# Interface mutations in a minibinder designed against TsaE

The surface covered by the binder consisted mostly of loops, where exposed aromatic side chains and backbone groups lay among acidic and basic residues. It belonged to the tRNA threonylcarbamoyladenosine biosynthesis protein TsaE from Actinomycetes.

Target sequence: MTDGAFVVEARLPTAAATERLGASLAGLLRRGDVVVLTGPLGAGKTTLTRGLGAALDVRGGVSSPTFVLARTHPPLGDGPALVHVDAYRLADALELDDLDLDLDVSVTVIEWGRDVVDVLTDSWLDIELERPRADDGDTPRPADGADPEDDDHDVPRGVRVTAIGDRWRSPDTLAELRAAVAGAGDVDARD

Starting sequence of the 64-residue binder: GKREEIRALLEEEKERFLANGKRDPEEFAYSLRRAIFAVAGEDEELREFAREINREFIEFLENQ

A model of the two together, with the target as the first chain:
């Protein structure tokens, strides 16, 4: 049941802030947790996942899966694996369920999975990343020859995190989530 | 009927994608999948048809 879902918003001033958000969320996430990412190309979905994977200390570079639905990054230590799913190519939600994802040992990140995540779990974090926008409202253009997937823009983008399900009910847990999201947007708060 | 509705959604989404300058194919793929499975509901024959339509759209996006 998702009644009373908790929502927190922030602005991420740079790609580095997006990566820090991923790293901060890793500190809250446990085996079995699922994160859904939604946002256009260049909004930072893979950058956030890279930060999360690095903080979980998983093997391998994080990039969007190519020609597969899922990629598993085993942990280097005793932490969870990272399962990274790109769901936009799914023909049907049942294909996600058929992947037999090992949620019990993993933190699972699903790009473009908002409409299909409920075949896997009743609880997840839903993260929406806005297209980066300069202060005048224009969308930044990539540099000539730049990969459109690169999130190298030093322009702000919004993030909205919604906590769904019983895993995210505890007020202490939600306070930690709020702090992680707000802290990622504040480059001057470093010690 | 509903098959006609699903096919119309495909053609409309193709038009919107092209009008958007062929940008953000993932967003359009996501949008169509949500719309066509909402129409198909729990009907297995319609869901199978929706899967075929979704595959057609993914191929369309990849050939742009």
């Amino acid at each position: 049941m998702t009644d009373g879902a908790f929502v927190v918003e922030a602005r991420l001033p740079t790609a580095a802030a997006t990566e820090r958000l991923g790293a901060s969320l890793a500190g809250l996430l446990r085996r079995g947790d699922v994160v859904v990412l939604t946002g256009p190309l260049g909004a930072g979905k893979t950058t956030l996942t890279r930060g999360l994977g690095a903080a979980l200390d998983v093997r391998g570079g994080v990039s969007s899966p190519t020609f597969v639905l899922a990629r598993t990054h085993p942990p280097l230590g005793d932490g969870p694996a990272l399962v990274h799913v790109d769901a936009y190519r799914l023909a049907d939600a049942l294909e996600l369920d058929d992947l037999d994802l090992d949620l019990d040992v993993s933190v699972t990140v699903i790009e473009w999975g908002r409409d299909v995540v409920d075949v896997l779990t009743d609880s997840w974090l839903d993260i929406e990343l806005e297209r980066p926008r300069a202060d005048d409202g224009d969308t930044p253009r990539p540099a000539d020859g730049a990969d459109p997937e690169d999130d190298d823009h030093d322009v702000p983008r919004g993030v909205r995190v919604t906590a769904i399900g019983d895993r995210w009910r505890s007020p202490d847990t939600l306070a930690e989530l709020r702090a992680a999201v707000a802290g990622a947007g504040d480059v001057d708060a470093r010690d | 009927g509903k098959r006609e509705e699903i096919r119309a959604l495909l053609e409309e989404e193709k038009e919107r994608f092209l009008a958007n300058g062929k940008r953000d194919p993932e967003e359009f793929a996501y949008s169509l999948r949500r719309a066509i499975f909402a129409v198909a509901g729990e009907d297995e024959e319609l869901r199978e048809f929706a899967r075929e339509i979704n595959r057609e759209f993914i191929e369309f996006l990849e050939n742009q």

The binder's second helix lay against Tyr88, Trp112 and Asp115 of the target, while its third helix followed the target loop from Arg89 to Asp92. All structures and binding effects were model predictions, and experiments might show something different. Each mutant was made from, and compared with, the best design up to that point, called the incumbent.

## Glutamate 62 to aspartate

With aspartate in place of glutamate 62, the binder was predicted to outbind the starting design by a wide margin. Both residues formed a salt bridge from the end of the third helix to target Arg89, although aspartate is one methylene shorter. Elsewhere, binder Tyr30 gained contact with target Thr38, binder Glu26 lost its salt bridge to target Lys45, and binder Phe37 and Arg51 no longer touched target Ala91. These shifts did not clearly explain so large a gain. The mutant became the incumbent.

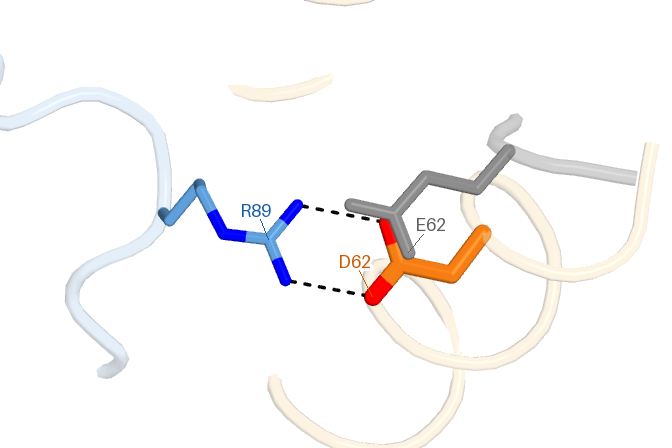
Glutamate 62 to aspartate beside target Arg89, with the old side chain in gray, the new one in orange and the target in blue. Dashes in these pictures mark polar contacts in a single prediction; a bond that most other predictions lack is treated as absent in the text.

## Tyrosine 30 to histidine

The predicted affinity of the tyrosine 30 to histidine mutant fell sharply. From the second helix, tyrosine had rested against target Thr38, Trp112 and Asp115. Histidine kept the Trp112 contact and hydrogen-bonded to Asp115, but no longer reached Thr38. The new bond apparently could not replace the packing of the larger ring, and Tyr30 was retained.

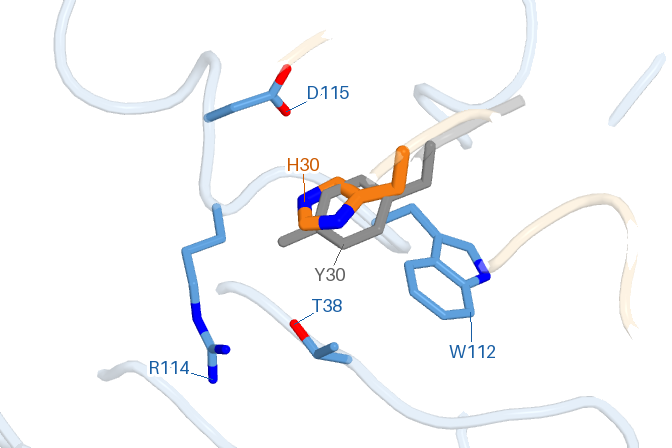
Tyrosine 30 to histidine, with target Thr38, Trp112, Arg114 and Asp115.

## Arginine 51 to phenylalanine

Computed binding was much weaker after mutation of arginine 51 to phenylalanine. The arginine, in the third helix, had lain against target Asp92 and formed a salt bridge with it. The mutant could not be placed reliably on the target, so its contacts were unknown. Loss of the charge pair was a plausible cause, and the mutation was discarded.

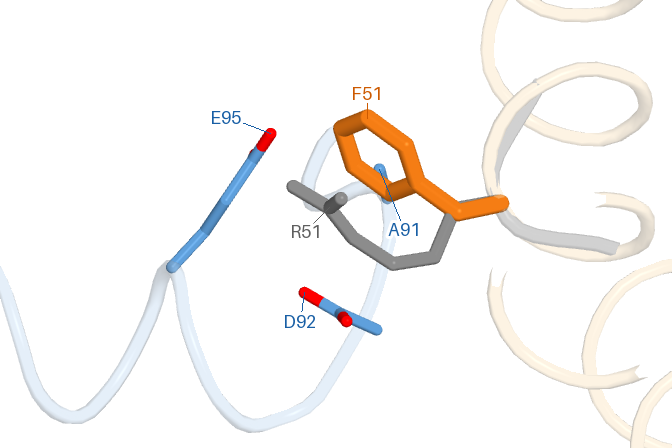
Arginine 51 to phenylalanine, with the mutant overlaid on the earlier design's pose near target Ala91, Asp92 and Glu95.

## Tyrosine 30 to asparagine

Changing tyrosine 30 to asparagine was predicted to reduce affinity greatly. No dependable binding geometry emerged for this mutant. A short, polar amide was presumably a poor substitute for the aromatic surface that had spanned target Thr38, Trp112 and Asp115. The incumbent stood.

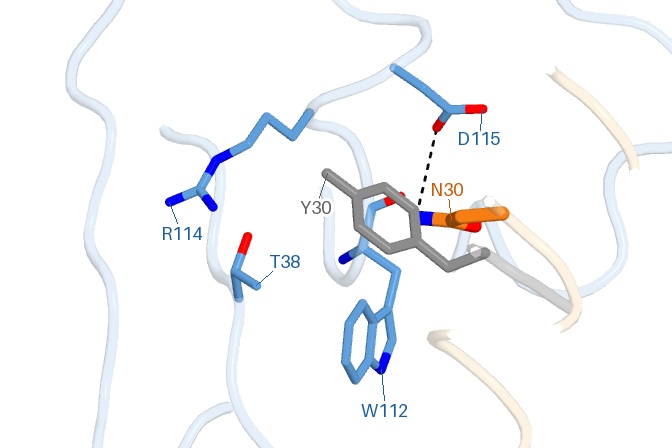
Tyrosine 30 to asparagine, with target Thr38, Trp112, Arg114 and Asp115.

## Arginine 55 to tyrosine

Introduced into the incumbent, the arginine 55 to tyrosine mutation impaired modelled binding. Both side chains reached from the third helix to target Ala91, but the salt bridge with target Glu95 became a hydrogen bond. A neutral hydroxyl probably suited that carboxylate less well than a positive charge. Although binder Arg51 regained contact with target Ala91, the mutant was not kept.

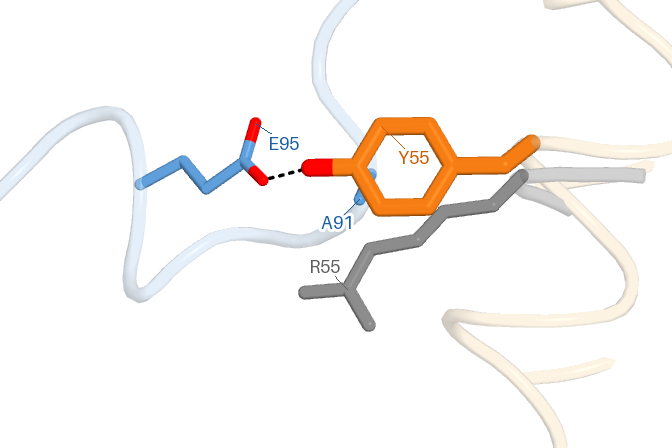
Arginine 55 to tyrosine, with target Ala91 and Glu95.

## Asparagine 54 to histidine

With asparagine 54 changed to histidine, the binder was expected to outbind the incumbent. This third-helix asparagine had hydrogen-bonded to the backbone of target Leu90 and Ala91. Histidine bonded to the backbone of Tyr88 and Leu90 instead, while still resting on Ala91. Binder Ile58 also gained contact with target Tyr88, and binder Arg51 with target Ala91, suggesting a closer fit along the loop. His54 was carried forward alongside Asp62.

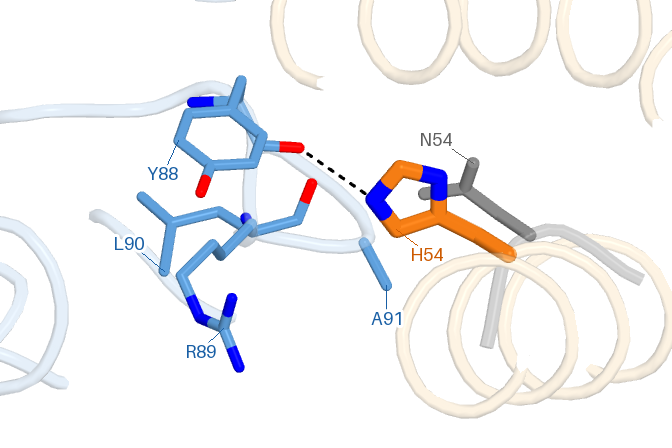
Asparagine 54 to histidine, with target Tyr88, Arg89, Leu90 and Ala91.

## Histidine 54 to phenylalanine

The histidine 54 to phenylalanine mutant roughly maintained the incumbent's predicted affinity. Phenylalanine gave up the hydrogen bonds to the target backbone and lay against Arg89, Leu90 and Ala91, while binder Ile58 lost contact with target Tyr88. Broader packing seemed to offset the missing bonds, so a ring that filled this space may have mattered as much as polarity. Without a clear gain, His54 stayed.

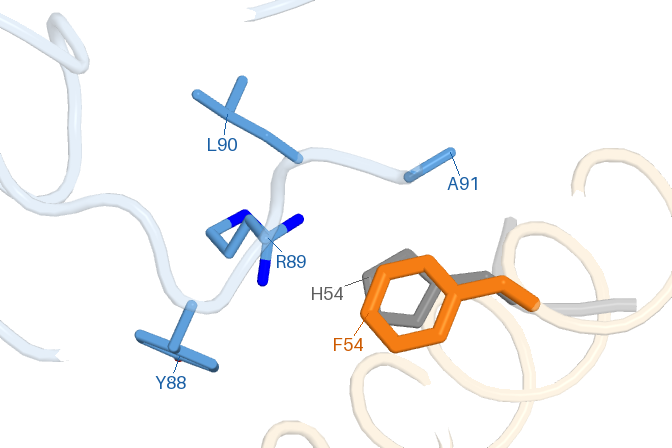
Histidine 54 to phenylalanine, with target Tyr88, Arg89, Leu90 and Ala91.

## Glutamate 26 to leucine

After mutation of glutamate 26 to leucine, predicted binding dropped steeply. The glutamate, early in the second helix, had contacted target Tyr88 and Trp112. Leucine could in principle pack against such rings, but the mutant's placement was too uncertain to assign contacts. The site, which also lay near target Asp86, may have been too polar for a purely hydrophobic side chain. The incumbent was unchanged.

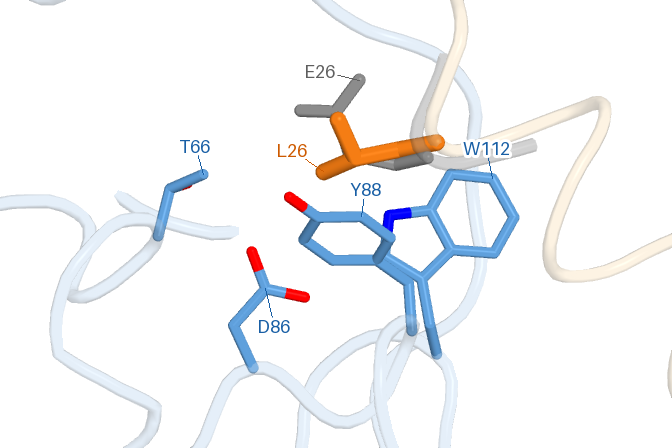
Glutamate 26 to leucine, with target Thr66, Asp86, Tyr88 and Trp112.

## Glutamate 26 to lysine

Incorporating the glutamate 26 to lysine mutation raised the computed affinity. Lysine preserved the contacts with target Tyr88 and Trp112, added hydrogen bonds to Ser64 and Thr66, and formed salt bridges with Asp86 and Glu149. It appeared to suit both parts of the site, offering methylene groups to the rings and a positive tip to the hydroxyls and carboxylates. Lys26 joined His54 and Asp62 in the new incumbent.

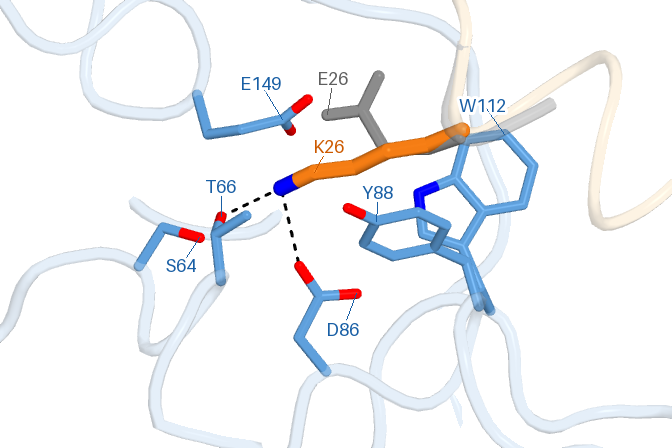
Glutamate 26 to lysine, with target Ser64, Thr66, Asp86, Tyr88, Trp112 and Glu149.

## Isoleucine 58 to tyrosine

With isoleucine 58 changed to tyrosine, the binder was predicted to fall far short of the incumbent. Both residues contacted target Tyr88 and Arg89 from the third helix, and tyrosine added a hydrogen bond to Arg89. The contacts did not explain the loss, although the larger ring may have fitted awkwardly. Ile58 was retained.

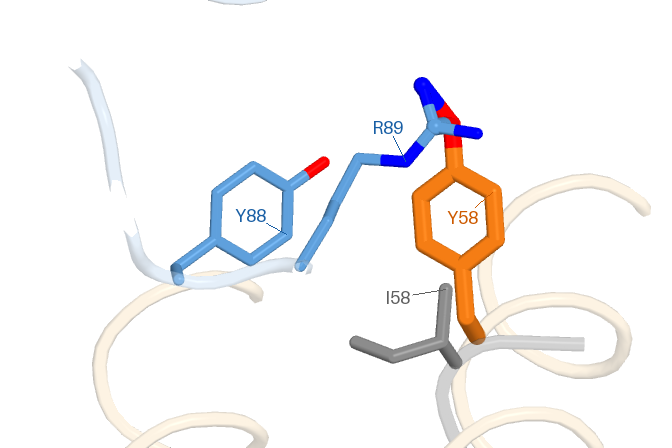
Isoleucine 58 to tyrosine, with target Tyr88 and Arg89.

## Alanine 29 to isoleucine

The modelled affinity of the alanine 29 to isoleucine mutant decreased greatly. This second-helix position still touched target Tyr88, but binder Lys26 lost its hydrogen bond to target Ser64 and its packing against Asp86, and binder Tyr30 parted from target Asp115. The branched side chain probably displaced its neighbours, and new contacts from binder Asp24 and Phe37 did not compensate. Ala29 was kept.

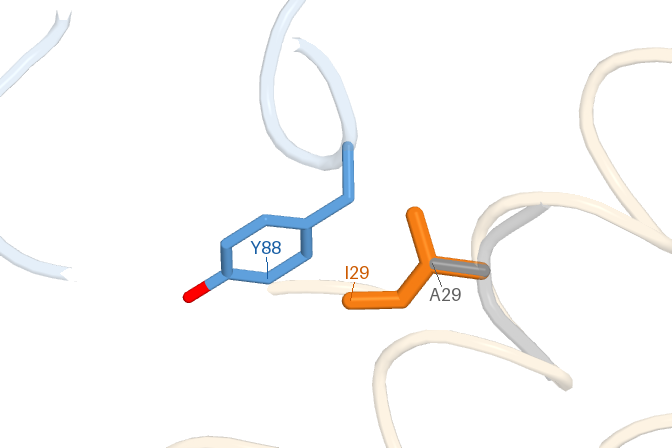
Alanine 29 to isoleucine, with target Tyr88.

## Lysine 26 to tyrosine

Predicted binding was greatly reduced after mutation of lysine 26 to tyrosine. The ring lay against target Thr66, Tyr88 and Trp112, but reproduced none of the lysine's hydrogen bonds or salt bridges. Together with the leucine result, this suggested that packing by an uncharged side chain was insufficient here. Lys26 remained.

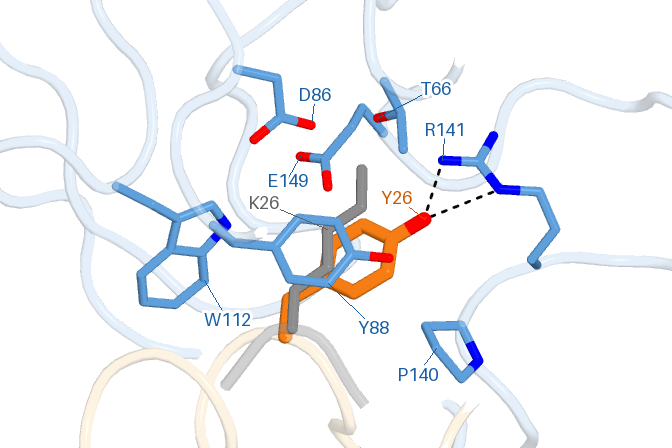
Lysine 26 to tyrosine, with target residues including Thr66, Asp86, Tyr88, Trp112 and Glu149.

## Isoleucine 58 to aspartate

Changing isoleucine 58 to aspartate was expected to lower affinity sharply. Aspartate formed a salt bridge with target Arg89 but lost contact with Tyr88. Binder Lys26 also lost its hydrogen bond to target Ser64 and its packing against Asp86. As with tyrosine at position 58, an added polar interaction seemed worth less than the fit of an aliphatic side chain. The mutant was set aside.

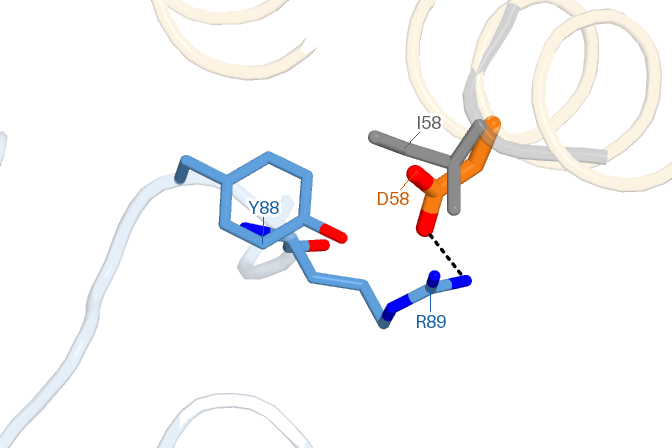
Isoleucine 58 to aspartate, with target Tyr88 and Arg89.

## Tyrosine 30 to alanine

Placed in the incumbent, the tyrosine 30 to alanine mutation weakened predicted binding. Tyrosine had covered target Thr38, Trp112, Arg114 and Asp115, whereas alanine only grazed Trp112 and Asp115. The penalty was milder than for histidine or asparagine, perhaps because a gap cost less than a poorly placed polar group, although those mutants came from an earlier incumbent. Tyr30 was again retained.

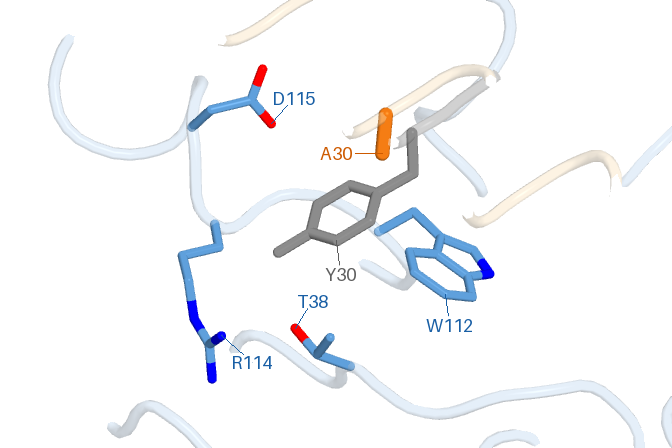
Tyrosine 30 to alanine, with target Thr38, Trp112, Arg114 and Asp115.

## Arginine 33 to glutamine

With arginine 33 changed to glutamine, the design was predicted to bind far less well than the incumbent. From the second helix, arginine had hydrogen-bonded to the backbone of target Ala87, Leu90 and Trp112, paired with Asp115 and touched Val116. Glutamine kept only the bond to Leu90, and binder Lys26, Ala29 and Tyr30 also lost contacts. The shorter, neutral amide apparently could not bridge the target loops as the guanidinium group had. The mutation was rejected.

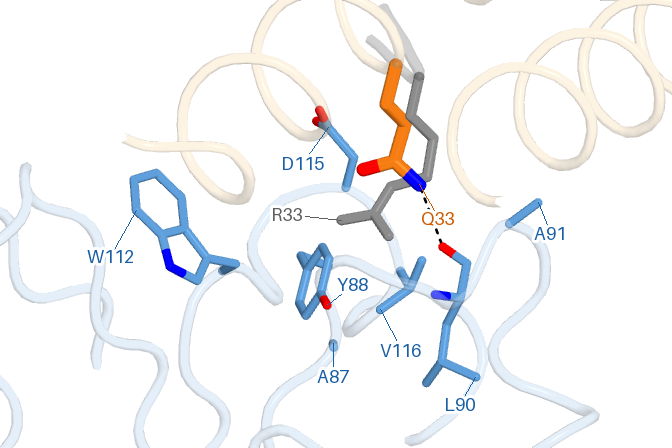
Arginine 33 to glutamine, with target residues including Ala87, Leu90, Trp112, Asp115 and Val116.

## The final design

The best design combined glutamate 62 to aspartate, asparagine 54 to histidine and glutamate 26 to lysine. It was predicted to bind far better than the starting design, and its interface was modelled with confidence.

Final sequence: GKREEIRALLEEEKERFLANGKRDPKEFAYSLRRAIFAVAGEDEELREFAREIHREFIEFLDNQ

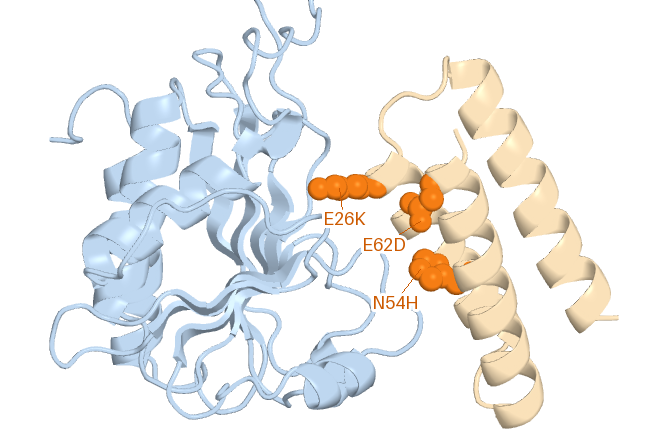
The whole final complex, with the target in pale blue, the binder in pale orange and the mutated side chains of binder Lys26, His54 and Asp62 as orange spheres.

## What the predictions favored against TsaE

On the binder's second helix, the predictions favored long, positive side chains at positions 26 and 33. Lys26 reached past the target's aromatic rings to Asp86 and Glu149, while Arg33 engaged the target's loop backbone and Asp115. Between them, position 29 was best kept small against target Tyr88, and position 30 did best with a large aromatic ring against target Trp112.

On the third helix, the favored design matched the target's charges, with Arg51 opposite target Asp92, Arg55 opposite target Glu95 and the short acid Asp62 opposite target Arg89. Position 54 was served about equally by histidine or phenylalanine, and position 58 by isoleucine better than by either alternative tried.

The changes to avoid were replacing these charged residues with neutral ones, adding bulk at position 29, shrinking the side chain at position 30, and placing tyrosine or aspartate at position 58. A new hydrogen bond or salt bridge did not by itself signal stronger predicted binding, particularly when existing packing or a charge pair was given up to make it.